Substitutions in a nanobody designed against a Thoeris anti-defense 2-like protein

Target, a Thoeris anti-defense 2-like domain-containing protein: MNFGKAIEKLKQGYKVKRAGWNGKGIFIALKKASKDEAMTHDYIYIDTTGLQTTNSDAPLDRVPWLASQTDMLSEDWELV

Starting nanobody, numbered sequentially rather than by an antibody scheme: EVQLVESGGGLVQAGGSLRLSCVASGQTLEFQLVAWYRQPPGNERDWVATIMYGMISYADSVKGRFTVSRDNAKNTLYLQMNSLEPEDTATYYCWDLLGQIWGQGTLVTVSS

All structures and binding effects described here were computed, not measured.

1. The first mutant was T28S/Y53R. In the starting binder, T28 in CDR1 grazed target T70, while Y53 in CDR2 packed against target I46, V63, W65 and L66 and hydrogen-bonded to W65. Predicted binding was reduced, and the starting design remained the baseline. S28 still grazed T70. R53 bonded to the target's P64 backbone but lost I46 and the W65 bond, and binder M55 and L97 also shed contacts. A flexible, charged side chain probably suited this largely hydrophobic patch less well than a ring.

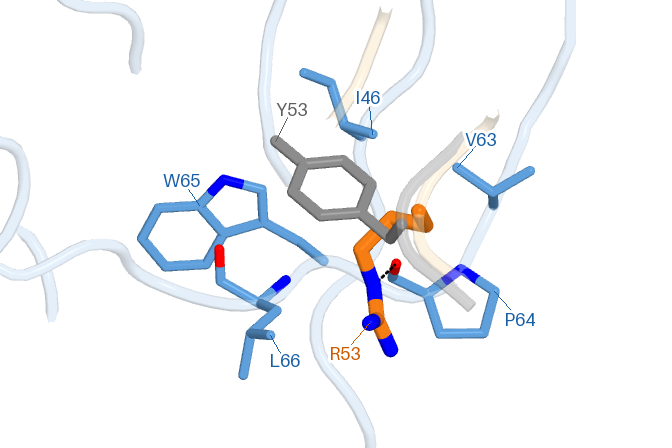
Y53R beside target I46, V63, P64, W65 and L66, with the old side chain in gray, the new one in orange and target residues in blue. The close-ups each come from a single predicted structure, whose polar contacts are dashed; the text goes by what most predictions agree on, which may be fewer bonds.

2. W95L/L97H changed the binder's CDR3, where W95 lay against target N55, A58 and P59, and L97 against target I26, T48, L51 and P59. The mutant scored far below the baseline. No reliable pose emerged, so its contacts could not be read. Shrinking the tryptophan and putting a polar ring among aliphatic side chains could each have been costly.

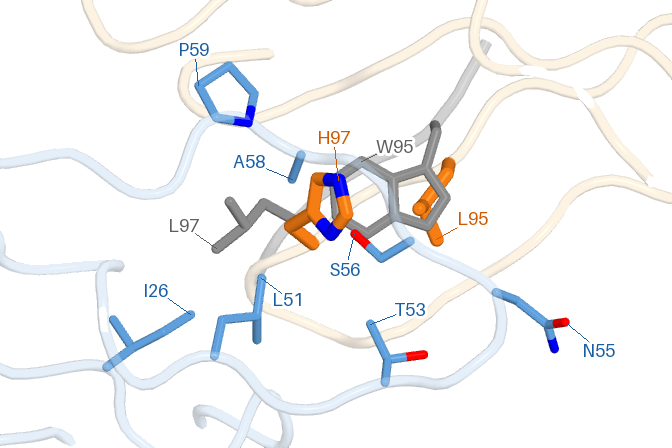
W95L and L97H with target I26, L51, N55, A58 and P59.

3. E30D/G54A involved binder E30 in CDR1, which packed against and hydrogen-bonded to target S68, and G54 in CDR2, which brushed target L66. Predicted binding improved, and both substitutions were carried into a new baseline. D30 kept the same interactions with S68, and A54 made no persistent target contact. The contacts did not explain the gain, though a shorter acid or a stiffer CDR2 may have helped.

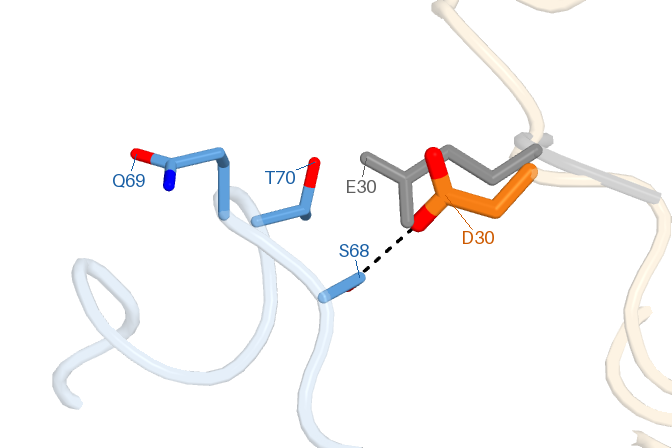
E30D near target S68, Q69 and T70.

4. In W95S/Q100S, both CDR3 positions became serine. Binder W95 had rested on target N55, A58 and P59, and Q100 had hydrogen-bonded to target T53 and the backbones of N22 and Q52. Predicted binding was greatly reduced. The pose shifted, leaving S95 without a lasting contact and S100 only grazing target K24. Binder framework residue Y37 lost its bonds to target N55 and D57, and new packing by binder L33 and W47 did not compensate. The serines were probably too short to hold these target loops.

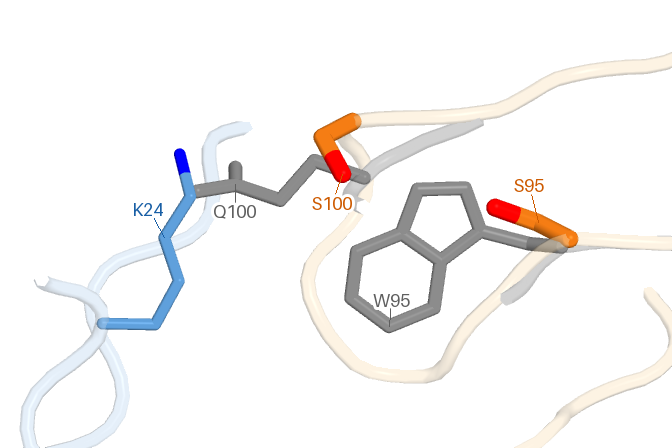
W95S and Q100S with target K24, the baseline binder overlaid on the mutant's pose.

5. L97G/G99D replaced binder L97, which packed on target I26, T48, L51 and P59, and G99 in CDR3, whose backbone bonded to target N22. This mutant scored below the baseline. G97 and D99 only skimmed target G23 and N22, respectively. Binder L98 gained a backbone bond to G23, but binder Y53 lost its bond to target W65. Removing the leucine side chain likely left a hydrophobic gap.

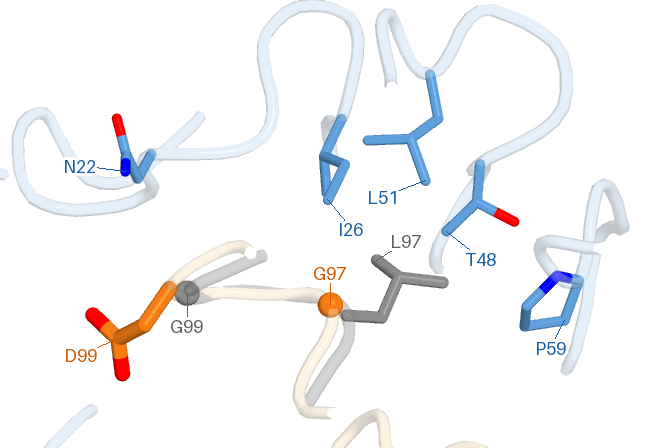
L97G and G99D with target N22, I26, T48, L51 and P59.

6. Next came M52V/W95H. Binder M52 in CDR2 spanned target P59, D61 and V63, and W95 met P59 as well as N55 and A58. A large reduction in predicted binding followed. In a shifted pose, V52 reached only V63, H95 had no stable contact, and binder Y37 left target D57. Both smaller side chains had come away from P59, suggesting that covering this proline helped set the pose.

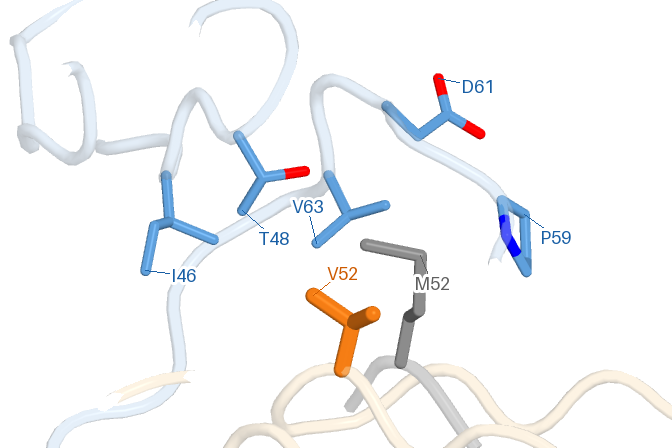
M52V with target I46, T48, P59, D61 and V63.

7. Y53R/L98H altered binder Y53, then against target I46, W65 and L66, and L98 in CDR3, which packed on target W21 and I26 and shared a backbone hydrogen bond with N22. The result scored far below the baseline, and the complex could not be modelled with confidence. Both substitutions put more polar groups against hydrophobic surfaces, a plausible cause.

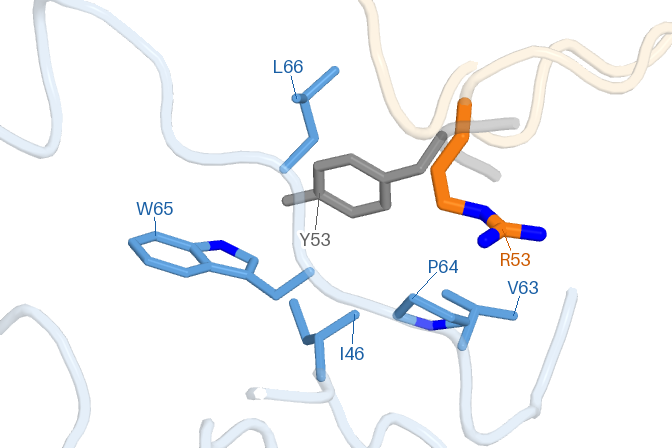
Y53R with target I46, V63, P64, W65 and L66.

8. D30R/L97V reversed the charge of binder D30, the partner of target S68, and shortened L97, which touched target I26, T48, L51 and P59. Predicted binding was sharply reduced. R30 made no hydrogen bond and merely brushed target S68 and T70. V97 retained only P59, which binder M52 lost. Valine seemed too short to fill the leucine's site, although the missing S68 bond may have mattered too.

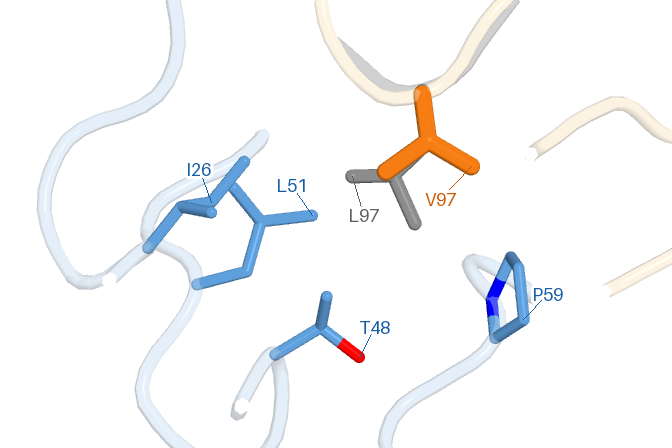
L97V with target I26, T48, L51 and P59.

9. M52L/L98M exchanged hydrophobic residues of similar size. Binder M52 had touched target P59, D61 and V63, while L98 had packed on W21 and I26 and bonded to the N22 backbone. The mutant scored below the baseline. L52 kept only V63, and M98 only W21. Hydrophobicity alone was apparently insufficient, with reach and shape also counting.

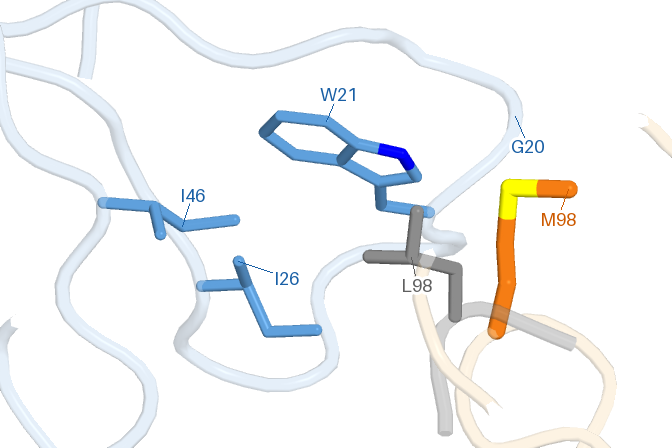
L98M with target G20, W21, I26 and I46.

10. L33P/Y53W changed binder L33 in CDR1, in light contact with target I46 and T48, and Y53, which lay on I46, W65 and L66 and bonded to W65. Predicted binding was much reduced. P33 had no regular target contact. W53 covered the old patch plus V63 and bonded to the L66 backbone, but binder D30 lost its bond to target S68 and binder L97 left target I26. The bulky ring or the proline's backbone constraint may have displaced neighbouring loops.

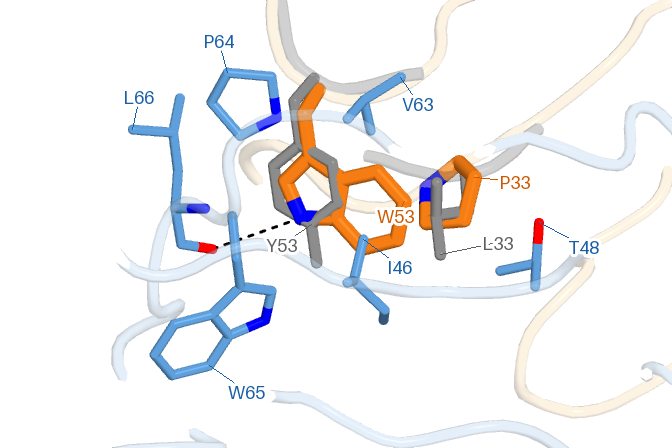
L33P and Y53W with target I46, T48, V63, P64, W65 and L66.

11. L33Y/L98H placed rings at binder L33, which grazed target I46 and T48, and L98, which contacted target W21, N22 and I26. It scored far below the baseline and gave no dependable pose. Mutant 7 had also contained H98 and fared similarly, casting suspicion on a polar ring beside W21, although crowding by Y33 could not be excluded.

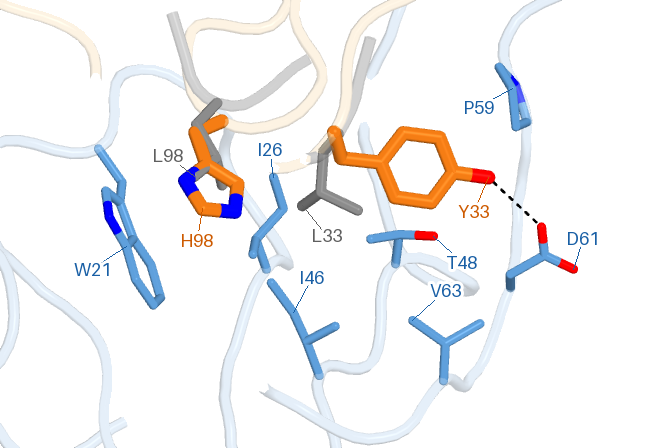
L33Y and L98H with target W21, I26, I46, T48, P59, D61 and V63.

12. M52Y/G99D replaced binder M52, lying across target P59, D61 and V63, and G99, backbone-bonded to target N22. Predicted binding was reduced. Y52 preserved the packing and added hydrogen bonds to target T48 and the P59 backbone, and binder L98 gained a backbone bond to target G23. D99, however, only skimmed target G20 and N22. Losing the N22 bond, as in mutant 5, may have outweighed these additions.

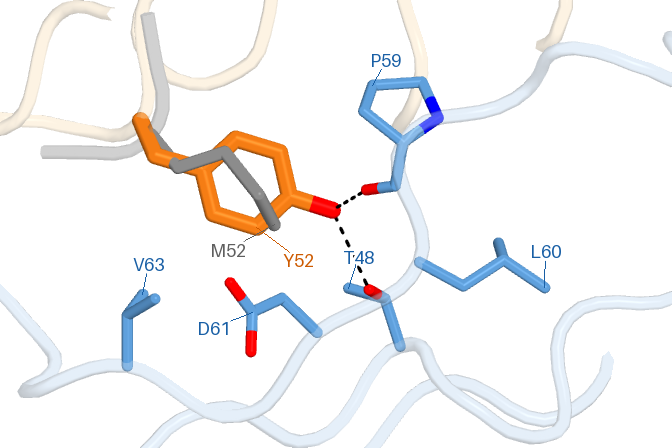
M52Y with target T48, P59, L60, D61 and V63.

13. L97F/L98F enlarged the adjacent CDR3 leucines. Binder L97 had packed on target I26, T48, L51 and P59, and L98 on W21 and I26. The pair scored below the baseline. F98 kept its contacts and added target I46, whereas F97 held only P59, and binder M52 and W95 both lost that proline. The contacts pointed to position 97 as the likelier problem, its site perhaps too confined for a phenyl ring.

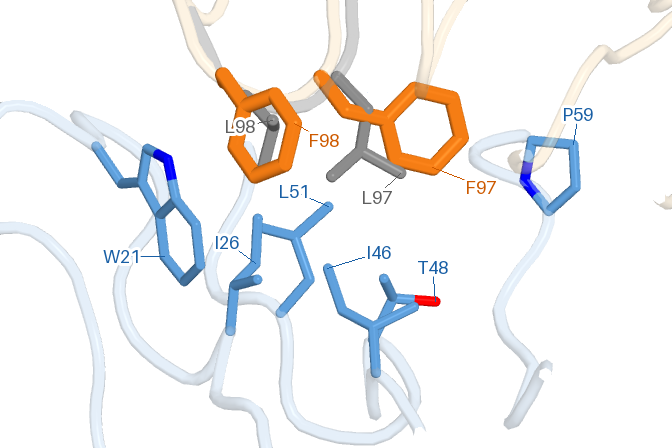
L97F and L98F with target W21, I26, I46, T48, L51 and P59.

14. M55I/L97S combined a change at binder M55 in CDR2, which rested on target V63, with another at L97, set among target I26, T48, L51 and P59. Predicted binding was greatly reduced, with no credible pose. A small polar serine probably could not replace the leucine's packing. The effect of I55 remained unknown.

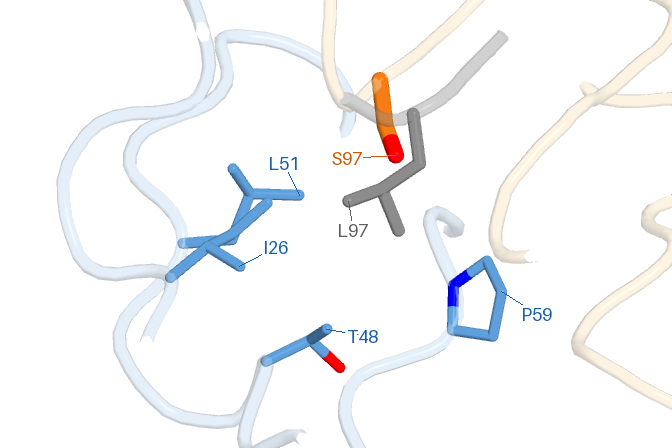
L97S with target I26, T48, L51 and P59.

15. Y53P/W95F substituted binder Y53, in contact with target I46, W65 and L66, and W95, in contact with N55, A58 and P59. This mutant scored far below the baseline, and its placement on the target was uncertain. Proline may have distorted CDR2, and phenylalanine offered less surface than tryptophan. Every mutant lacking W95 had now fared very poorly, though each carried a second substitution.

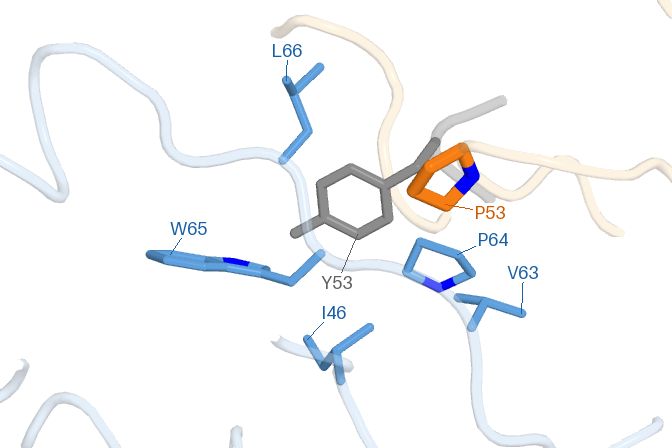
Y53P with target I46, V63, P64, W65 and L66.

16. D30G/Y53W removed the binder side chain bonded to target S68 and enlarged Y53, which packed on target I46, W65 and L66 and bonded to W65. The reduction in predicted binding was large. G30 only grazed S68, and W53 added target V63 but made no hydrogen bond. Binder Y37 lost packing on target D57, and binder L97 again left target I26. As in mutant 10, wider coverage by tryptophan came with losses elsewhere, suggesting it was too bulky.

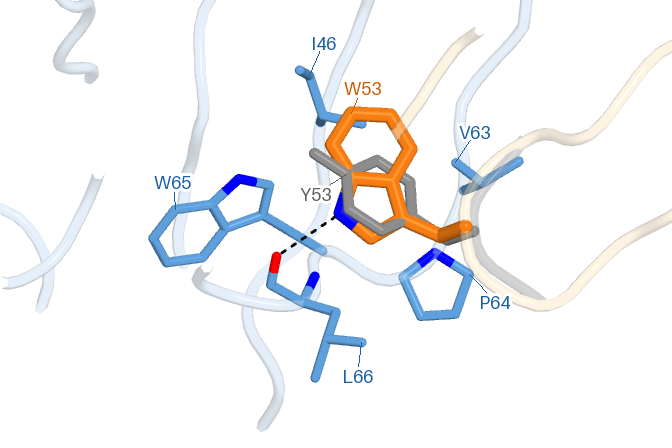
Y53W with target I46, V63, P64, W65 and L66.

17. Y53H/G99E changed binder Y53, on target I46, W65 and L66, and G99, which bonded to target N22 through its backbone alone. Predicted binding improved, and the baseline took up both substitutions. H53 gave up I46 and the W65 bond but stayed against W65 and L66 and bonded to the L66 backbone. E99 kept the backbone bond to N22 and added one from its side chain. Binder L98 gained a backbone bond to target G23, Q100 packed on G23, and M52 reached target T48. A compact ring and a firmer hold on the N22 loop may both have contributed.

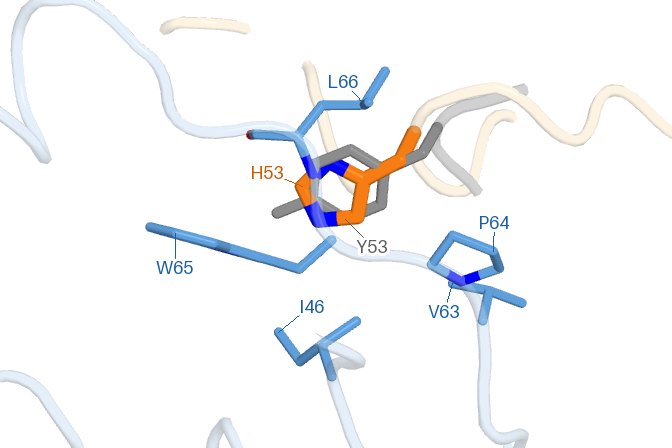
Y53H with target I46, V63, P64, W65 and L66.

18. L33V/E99D shortened binder L33, which brushed target I46, and E99, bonded to target N22 through backbone and side chain. The mutant scored below the new baseline. V33 lightly touched target I46 and P59, and D99 kept only the backbone bond. Despite new contacts elsewhere, binder L98 lost its bond to target G23 and M52 left target P59. Aspartate was probably too short to engage N22 as glutamate had, though V33 may have shared responsibility.

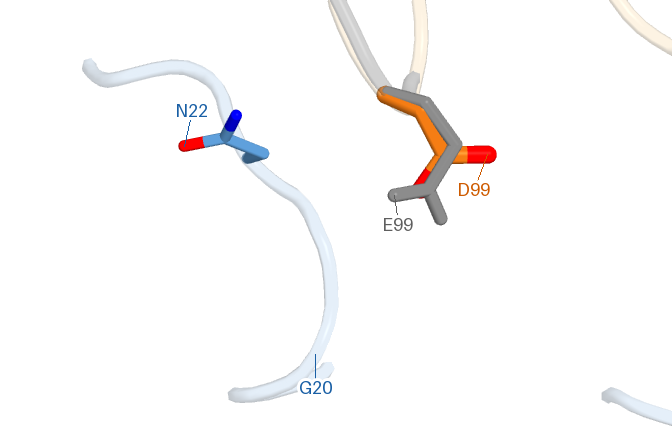
E99D near target G20 and N22.

The best design was mutant 17, which carried E30D/Y53H/G54A/G99E. Its interface was modelled with confidence, and its predicted binding was greatly improved over the start.

Final sequence: EVQLVESGGGLVQAGGSLRLSCVASGQTLDFQLVAWYRQPPGNERDWVATIMHAMISYADSVKGRFTVSRDNAKNTLYLQMNSLEPEDTATYYCWDLLEQIWGQGTLVTVSS

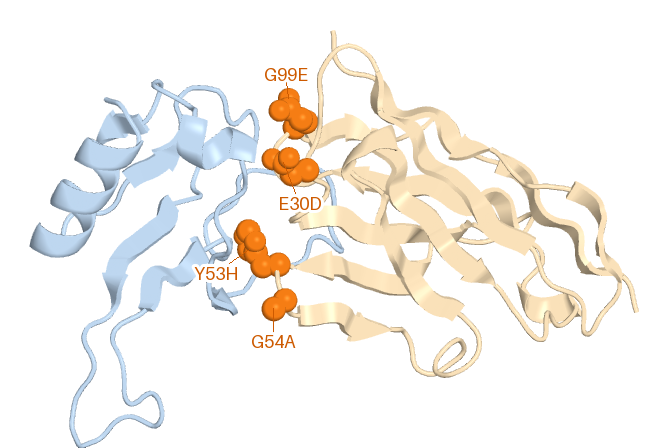
The final complex, with the target in pale blue, the binder in pale orange and side chains that differ from the start as orange spheres.

Because substitutions came in pairs, preferences at single positions were inferred. The predictions favored a hydrophobic centre around target P59: binder W95 against N55, A58 and P59, L97 among I26, T48, L51 and P59, and a long M52 reaching from P59 to V63. Leucine at binder position 98 suited target W21. Binder T50 and M55 added packing on target P59 and V63, while framework Y37 and W102 held the target's N55 loop.

Around that centre, the predictions favored polar groups of the right length: binder D30 toward target S68 and T70, a compact H53 ring against target W65 and L66, E99 at target N22, and Q100 bonded to target T53. They disfavored mutants that shrank W95, changed the size or polarity of L97, or put shorter branched residues at 52. Also best avoided, by the same predictions, were arginine or glycine at 30, arginine, tryptophan or proline at 53, histidine at 98 and aspartate at 99.